How can an antibody grip a surface where lysines and acidic side chains sit side by side, with only scattered hydrophobic residues among them? Charged groups are costly to take out of water unless they find partners, and exposed backbone needs its hydrogen bonds satisfied too. This is the problem posed by a site on an ATP-cone domain-containing protein from the Patescibacteria group.

Target sequence: MYKVEKKDGTLEDFDRGKIINGAARAGASPEEAEKIADAIETWLPTAAKDNVVNSMVIRTKGLEVFRSLNPEAAAKFESYKKPEA

Starting antibody Fv: VH: DVQLQESGPSLVKPSQTLSLTCSVTGDSIRDGSRSWIRKFPGNRLEYMGFVNFEGESYYNPSLKSRISITRDTSKNQYYLDLNSVTTEDTATYYCANRMLRYWGQGTLVTVSA VL: DIVLTQSPATLSVTPGNSVSLSCRASQSVSDKLHWYQQKSHESPRLLIKYASERESGIPSRFSGSGSGTDFTLSINSVETEDFGMYFCQQGRSSPLTFGGGTKLEIK

Computed backbone of the complex, before any changes:
Amino acid sequence: MYKVEKKDGTLEDFDRGKIINGAARAGASPEEAEKIADAIETWLPTAAKDNVVNSMVIRTKGLEVFRSLNPEAAAKFESYKKPEA
Amino acid sequence: DVQLQESGPSLVKPSQTLSLTCSVTGDSIRDGSRSWIRKFPGNRLEYMGFVNFEGESYYNPSLKSRISITRDTSKNQYYLDLNSVTTEDTATYYCANRMLRYWGQGTLVTVSA
Amino acid sequence: DIVLTQSPATLSVTPGNSVSLSCRASQSVSDKLHWYQQKSHESPRLLIKYASERESGIPSRFSGSGSGTDFTLSINSVETEDFGMYFCQQGRSSPLTFGGGTKLEIK
């Protein structure tokens, strides 16, 4: 089970649903949102140390995939200035 | 593989600033929280604070405004400054990374006139 | 701050016997309770994370249980290398806090 380190030092379980919901809010299609989540999940084993990855690294990877699929929606997603970045 | 090592003076005079460095190898301090913990004589452990993966610091309120934790990601080092020390700050100081899984060997700092 | 109370303060045991160490939190920490061992002249060593998950490389004679406010570290058939200090630590709420420790010593 992968954990995500948040800015305040807390750990949360990795939740692909949060990725899908965030992409959809920014205008990604359901297919695009699933592809972003799949790409992040496939990449997690290479990025995590002791099954932990920080939220900024996940966001950076997600944006990379998002830009390749839907640049306009990715730009909208990137404009969200959340502490979870 | 991951190693942390504390360095700094072992003797500090009252009212001065205690300054320590944690050097990290085998892991990037950019990837997660990095902590300072101390152990007093008598085996009491105190979590002092941490710097997160964005460089923001969070401190134990018991240390009030005396503490500063900072980092230099280009050197893969992070730092502890503890101001206005007294003999009650005599302790073994440890650096540790996320979830306190990896700890340095610890360095004893004695505060004495 | 969440206060962690460990009992007993000292536990004397003959090698081969089993022991249980208690950690009680002043308020719920869910499963965010971790156990450390510290032998003389060594750094703390993580034994159990998230109340019951044994850290890699830790012998199976160590086990943890509990949730919320009451937690137990069990050592089945204590060995001579097990003597030392044991600390619980909560990771639920800032600031992170440690219990006062239990000293495990030879009887």

All structures and binding effects here are computed, and none is measured. Binder residues carry HC or LC for the heavy or light chain, and numbering runs sequentially along each chain. Each round is compared with the working design, the best so far. Initially that is the starting Fv, which has no reliably modelled position on the target.

Problem 1. What happens when HC D31E in CDR-H1 is combined with LC Y50N in CDR-L2?

Solution. The pair is predicted to be deleterious. One substitution lengthens an acid and the other trades an aromatic ring for a small amide. Neither version can be placed with confidence, so contacts cannot explain the result. The starting Fv stays.

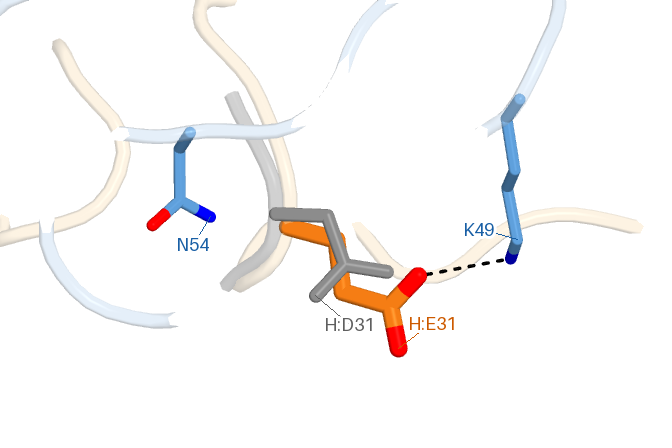
HC D31E with target K49 and N54, showing the old side chain in gray, the new one in orange and target residues in blue. The close-ups each come from a single predicted structure, whose polar contacts are dashed; the discussion ignores those that don't recur across predictions.

Problem 2. How does the design respond to HC S33G in CDR-H1 and HC R101K in CDR-H3?

Solution. Predicted binding is stronger, and both substitutions are kept. A defined complex appears, in which the backbone of HC G33 hydrogen-bonds to target E5, while HC K101 lies against target D50 and forms a salt bridge with it. Glycine may let the backbone approach more closely, and lysine may suit the spacing to the acid, but their contributions cannot be separated.

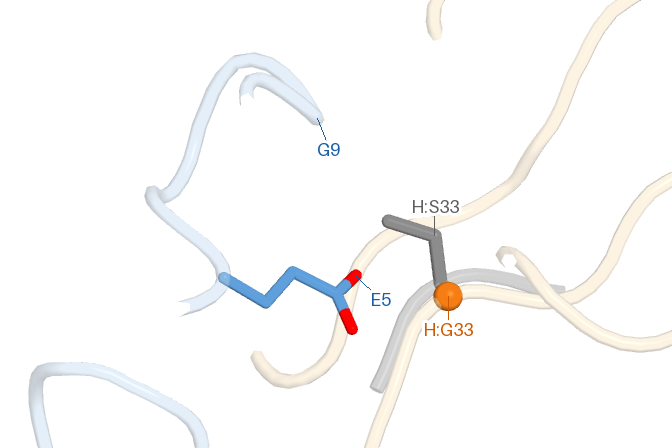
HC S33G with target E5 and G9.

Problem 3. What does adding a hydroxyl through HC F50Y in CDR-H2 do?

Solution. The variant underperforms in silico and is dropped. HC F50 rests against target D8 and G9, whereas the tyrosine version has no dependable placement. The hydroxyl may lack room or a hydrogen-bond partner there.

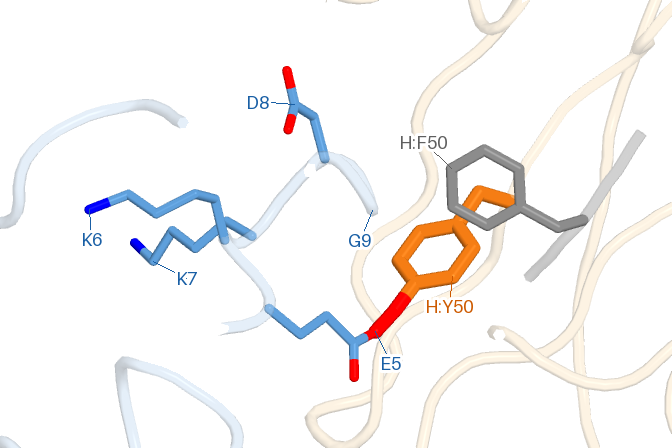
HC F50Y with the target stretch from E5 to G9.

Problem 4. What follows from removing two charges, with HC E54V in CDR-H2 and LC R92Q in CDR-L3?

Solution. This round is predicted to be beneficial, and both substitutions join the working design. HC V54 gives up the glutamate's salt bridge to target K7 but still touches target K7 and M56. Valine plausibly suits the methionine and the lysine's hydrocarbon stem, and costs less to take out of water. LC position 92 makes no lasting contact before or after, though its change in charge could contribute.

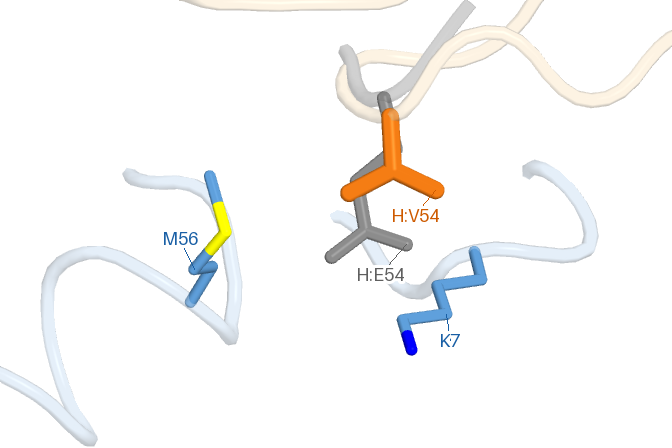
HC E54V with target K7 and M56.

Problem 5. How does a large aromatic fare in CDR-H2, as HC E56W?

Solution. Predicted binding is much weaker, so the glutamate stays. HC E56 only grazes target K7, yet with tryptophan the complex becomes uncertain. So slight a contact explains little, although added bulk or a lost charge near the lysine might matter.

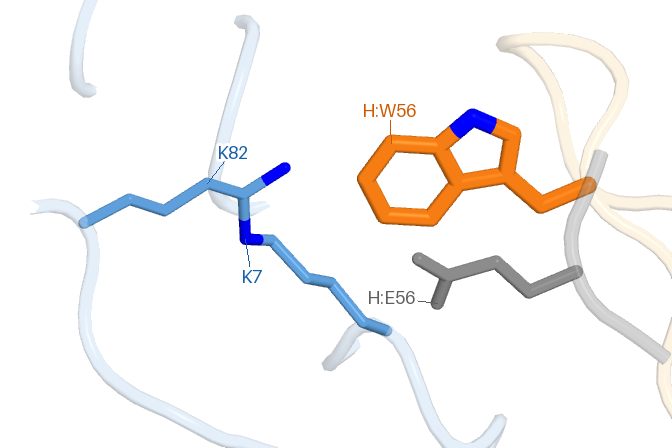
HC E56W with target K7 and K82.

Problem 6. What if HC F53G removes a side chain from CDR-H2?

Solution. It is predicted to be very harmful and is discarded. The HC F53 ring lies across target E5, K6, K7, N54 and M56, spanning separate stretches of the chain. With glycine, no convincing arrangement remains, probably because that packing is gone and the loop is more flexible.

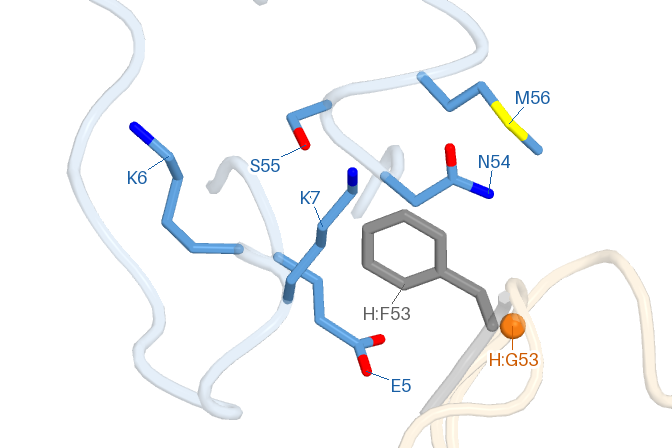
HC F53G, laid onto the earlier design's pose, with target E5, K6, K7, N54, S55 and M56.

Problem 7. What comes of HC G33K in CDR-H1 together with HC F53Y in CDR-H2?

Solution. The pair underperforms by a wide margin in silico, and neither is kept. HC K33 retains the backbone bond to target E5, packs against that residue and bonds to the backbone of target G9. HC Y53 preserves the ring's packing and adds hydrogen bonds to target S55 and the backbone of target E5 and K7.

Meanwhile, HC R98 loses its bond to target G9 and its packing on target E5 and L11, instead forming a salt bridge with target E5 and engaging target V52. This rearrangement, or the burial of polar groups, may cost more than the new bonds return.

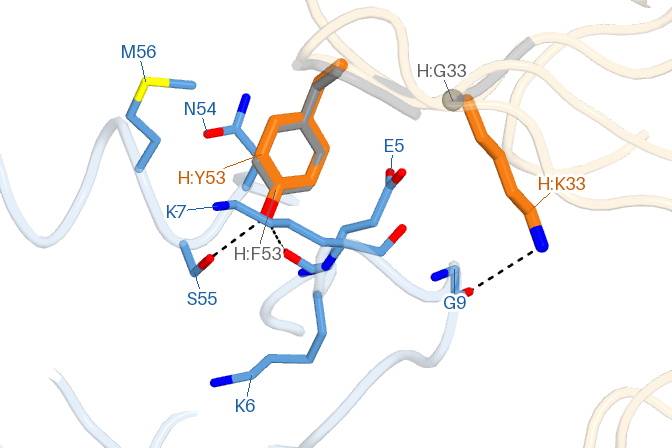
HC F53Y and HC G33K with target E5 to K7, G9 and N54 to M56.

Problem 8. What is the effect of HC F53L, which keeps this CDR-H2 position hydrophobic?

Solution. Leucine is predicted to be strongly deleterious, and phenylalanine stays. Without the ring that covers target E5 to K7, N54 and M56, the binder again lacks a clear placement. Hydrophobicity alone seems insufficient, and a broad, flat shape probably matters.

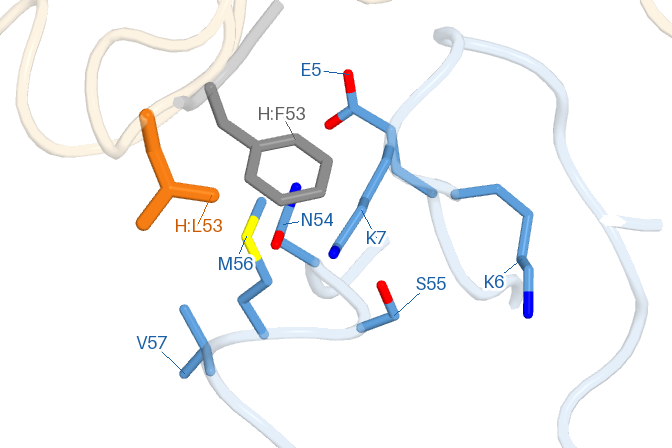
HC F53L with target E5 to K7 and N54 to V57.

Problem 9. How do HC R30I in CDR-H1 and LC Y50V in CDR-L2 perform together?

Solution. Predicted binding is weaker, leaving the working design unchanged. HC I30 gains a backbone hydrogen bond to target N54, which the arginine only brushes. However, LC V50 loses the tyrosine's contact with target K3, HC D31 loses its salt bridge to target K49, and HC R98 leaves target L11. These losses plausibly outweigh the gain.

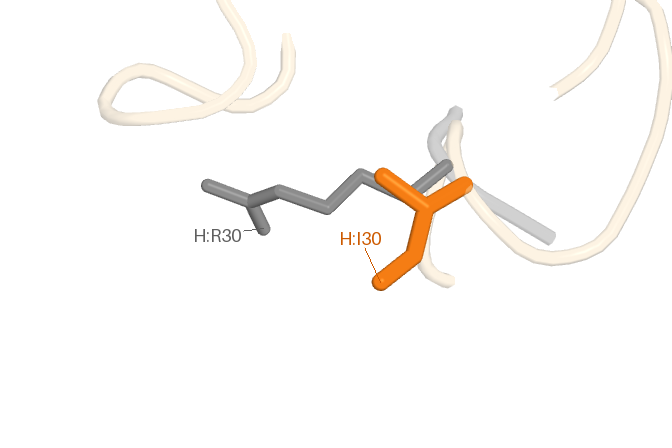
HC R30I, with no target residue close enough to be drawn.

Problem 10. What results from HC F50T in CDR-H2 and the charge reversal HC R98E in CDR-H3?

Solution. The combination is predicted to be very harmful and is set aside. In the working design, HC F50 covers target D8 and G9, while HC R98 lies along target E5, G9 and L11 and bonds to the backbone of that glycine. The variant has no trustworthy bound structure. Threonine offers less surface, and glutamate cannot donate the arginine's hydrogen bond and may repel target E5, so either could be responsible.

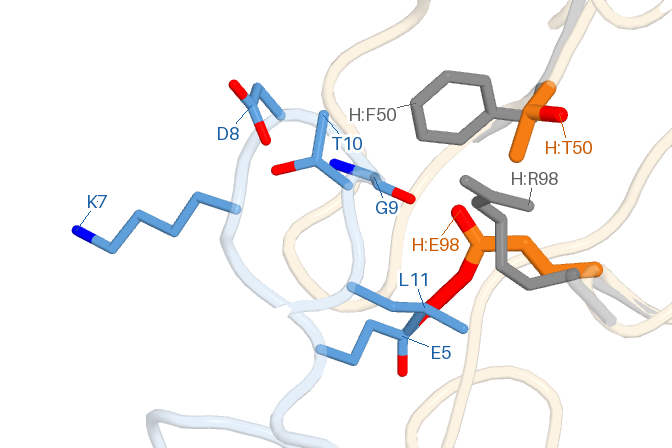
HC R98E and HC F50T with target E5 and K7 to L11.

Problem 11. What does a branched side chain do in CDR-H3, as HC M99I?

Solution. It outperforms the working design in silico and is carried forward. HC M99 touches target V52, whereas HC I99 touches target D50, and HC Y102 loses its hydrogen bond to that aspartate. These contacts do not readily explain the gain, though the less flexible isoleucine may steady the loop.

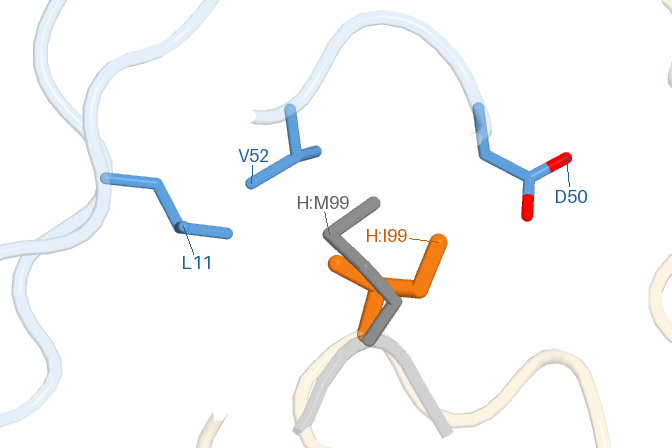
HC M99I with target L11, D50 and V52.

Problem 12. What happens when CDR-H2 receives both HC F53W and HC Y58N?

Solution. Predicted binding is far weaker, and both are dropped. HC W53 reaches the same target residues as phenylalanine, but HC N58 only skims target D8, where tyrosine packs against target K7 and D8. HC N52 also loses its packing on target K7, and HC V54 leaves target M56. The larger ring may displace its neighbours, although the missing tyrosine could matter as much.

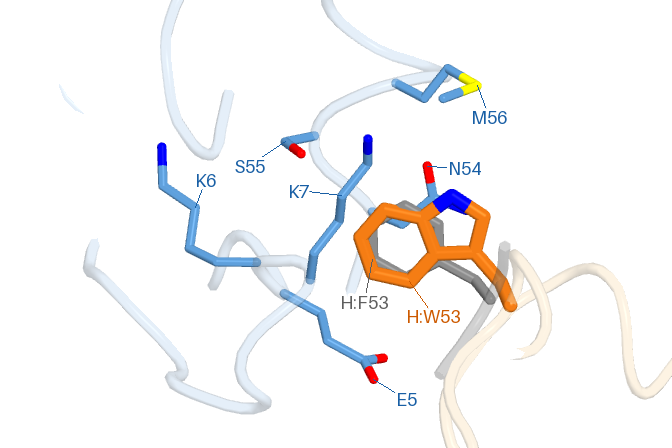
HC F53W with target E5 to K7 and N54 to M56.

Problem 13. How does replacing a proline in CDR-L3, through LC P95I, affect the design?

Solution. The substitution is predicted to be helpful and is kept. Neither residue has a persistent target contact, but LC K32 now hydrogen-bonds to the backbone of target L11, and LC S94 to that of target D8. The effect appears indirect: removing proline's constraint may let the light-chain loops settle against the target.

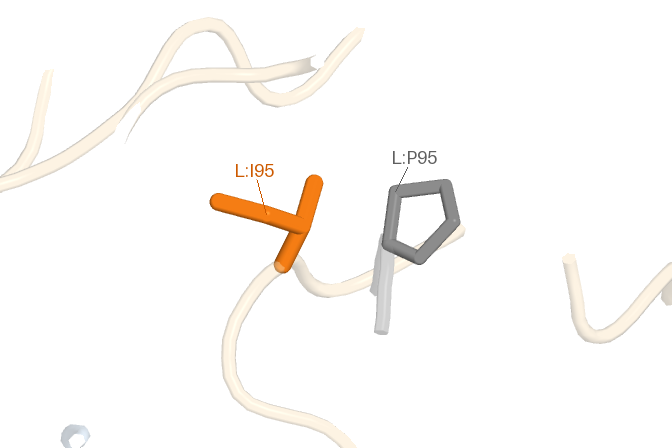
LC P95I, with no target residue near enough to be shown.

Problem 14. What do HC D27L in CDR-H1 and HC N52H in CDR-H2 do together?

Solution. They are predicted to be highly deleterious and are not retained. HC D27 forms a salt bridge with target K49, and HC N52 rests against target K7 and bonds to its backbone. The variant cannot be positioned reliably. Leucine cannot pair with a charge, and histidine may not fit the asparagine's bonding geometry.

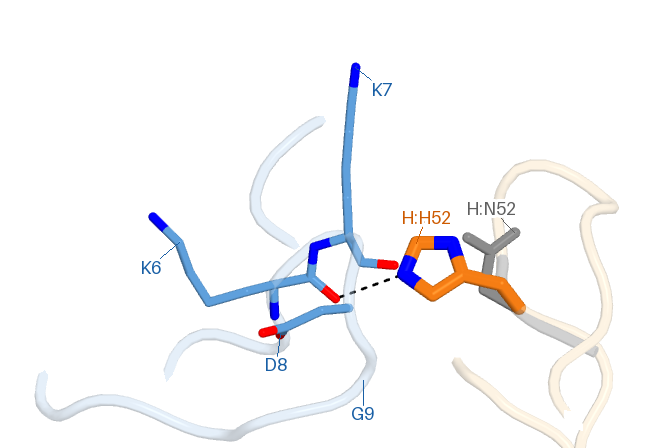
HC N52H with target K6, K7, D8 and G9.

Problem 15. How do the adjacent CDR-H3 substitutions HC R98T and HC I99L fare?

Solution. The variant greatly underperforms in silico, so the working design stands. HC T98 touches and hydrogen-bonds to target E5 but lacks the arginine's packing and backbone bond at target G9. HC I99 rests on target L11 in the current model, and leucine keeps that contact and adds target V52. LC K32 loses its bond to the backbone of target L11. The lost bonds to target backbone may be worth more than the new contacts.

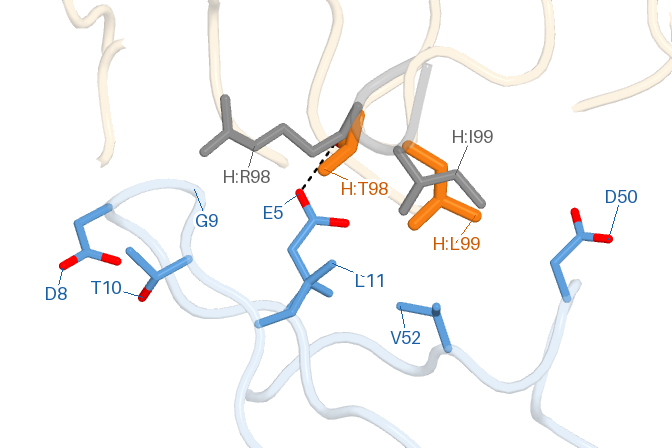
HC R98T and HC I99L with target E5, D8 to L11, D50 and V52.

Problem 16. What if HC F53W in CDR-H2 is paired with LC S94V in CDR-L3?

Solution. Predicted binding is much weaker, and neither is adopted. Both HC W53 and HC V54 lose touch with target M56. LC V94 lies against target D8 but has no hydroxyl to repeat serine's bond to its backbone. As in round 12, tryptophan accompanies disturbed packing at HC V54, which suggests crowding, although neither round isolates it.

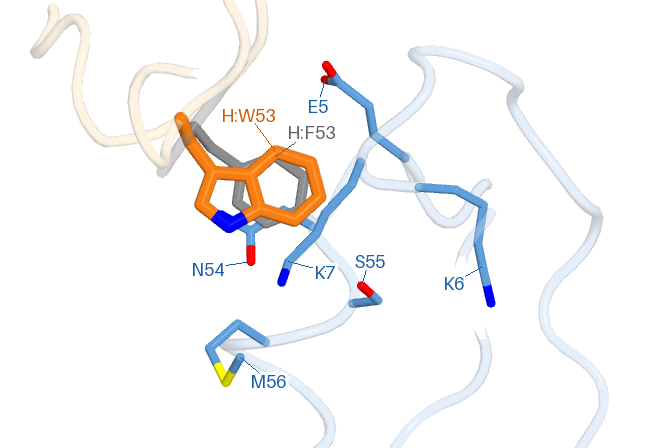
HC F53W with target E5, K6, K7, N54, S55 and M56.

Problem 17. What follows from HC F53I in CDR-H2 and HC Y102L in CDR-H3?

Solution. The pair is predicted to be severely harmful and is rejected. Of the phenylalanine's partners, HC I53 keeps only target N54, and HC L102 loses the tyrosine's faint contact with target D50. HC D31 loses its backbone bond to target N54, while HC N52 and HC V54 stop packing against target K7. This pattern suggests that the HC F53 ring also supports the contacts around it.

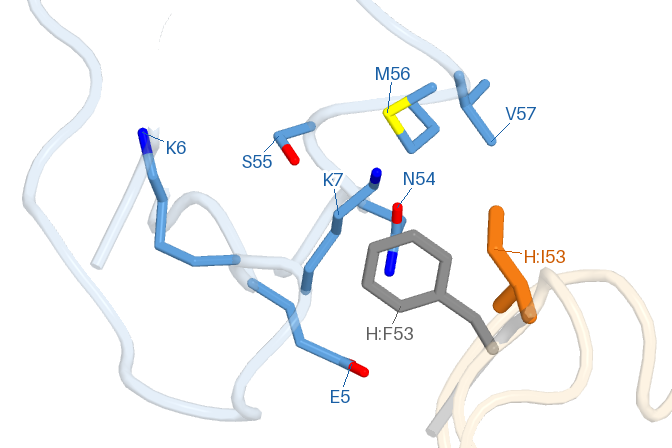
HC F53I with target E5 to K7 and N54 to V57.

The best design overall comes from round 13 and far outperforms the start in silico, with a confidently predicted interface. It carries HC S33G, HC E54V, HC M99I, HC R101K, LC R92Q and LC P95I.

Final sequence: VH: DVQLQESGPSLVKPSQTLSLTCSVTGDSIRDGGRSWIRKFPGNRLEYMGFVNFVGESYYNPSLKSRISITRDTSKNQYYLDLNSVTTEDTATYYCANRILKYWGQGTLVTVSA VL: DIVLTQSPATLSVTPGNSVSLSCRASQSVSDKLHWYQQKSHESPRLLIKYASERESGIPSRFSGSGSGTDFTLSINSVETEDFGMYFCQQGQSSILTFGGGTKLEIK

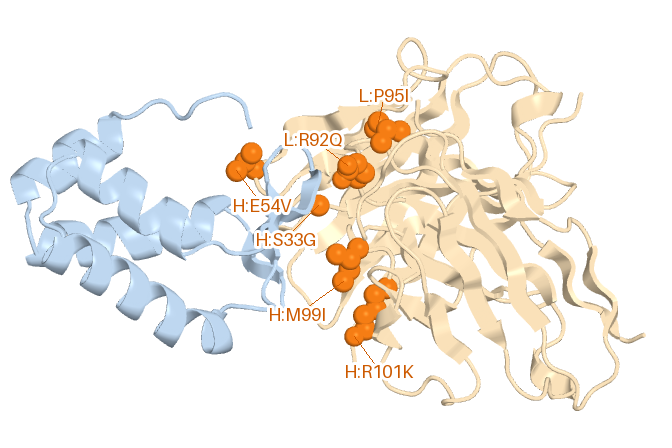
The whole final complex, with the target in pale blue, the binder in pale orange and side chains that differ from the start as orange spheres.

The predictions favor an interface centred on CDR-H2, with phenylalanine at HC 53 spanning target E5 to K7, N54 and M56. Around it, they favor a small hydrophobic residue at HC 54 against target K7 and M56, and the rings of HC F50 and HC Y58 along target K7 to G9. In CDR-H3, they prefer isoleucine to methionine at HC 99, beside target L11.

The favored polar side chains largely address target backbone: HC N52 reaches target K7, LC S94 target D8, HC R98 target G9 and LC K32 target L11, with the light-chain bonds appearing once isoleucine replaces LC P95. Glycine at HC 33 offers its own backbone to target E5, and LC Y50 covers target K3. Complementary charges complete the site, with HC D27 and HC D31 facing target K49, and HC K101 facing target D50.

The predictions argue most directly against glycine or leucine at HC 53, tryptophan at HC 56 and tyrosine at HC 50. Paired substitutions also caution against other replacements at HC 53, and against giving up established bonds to target backbone in exchange for new contacts.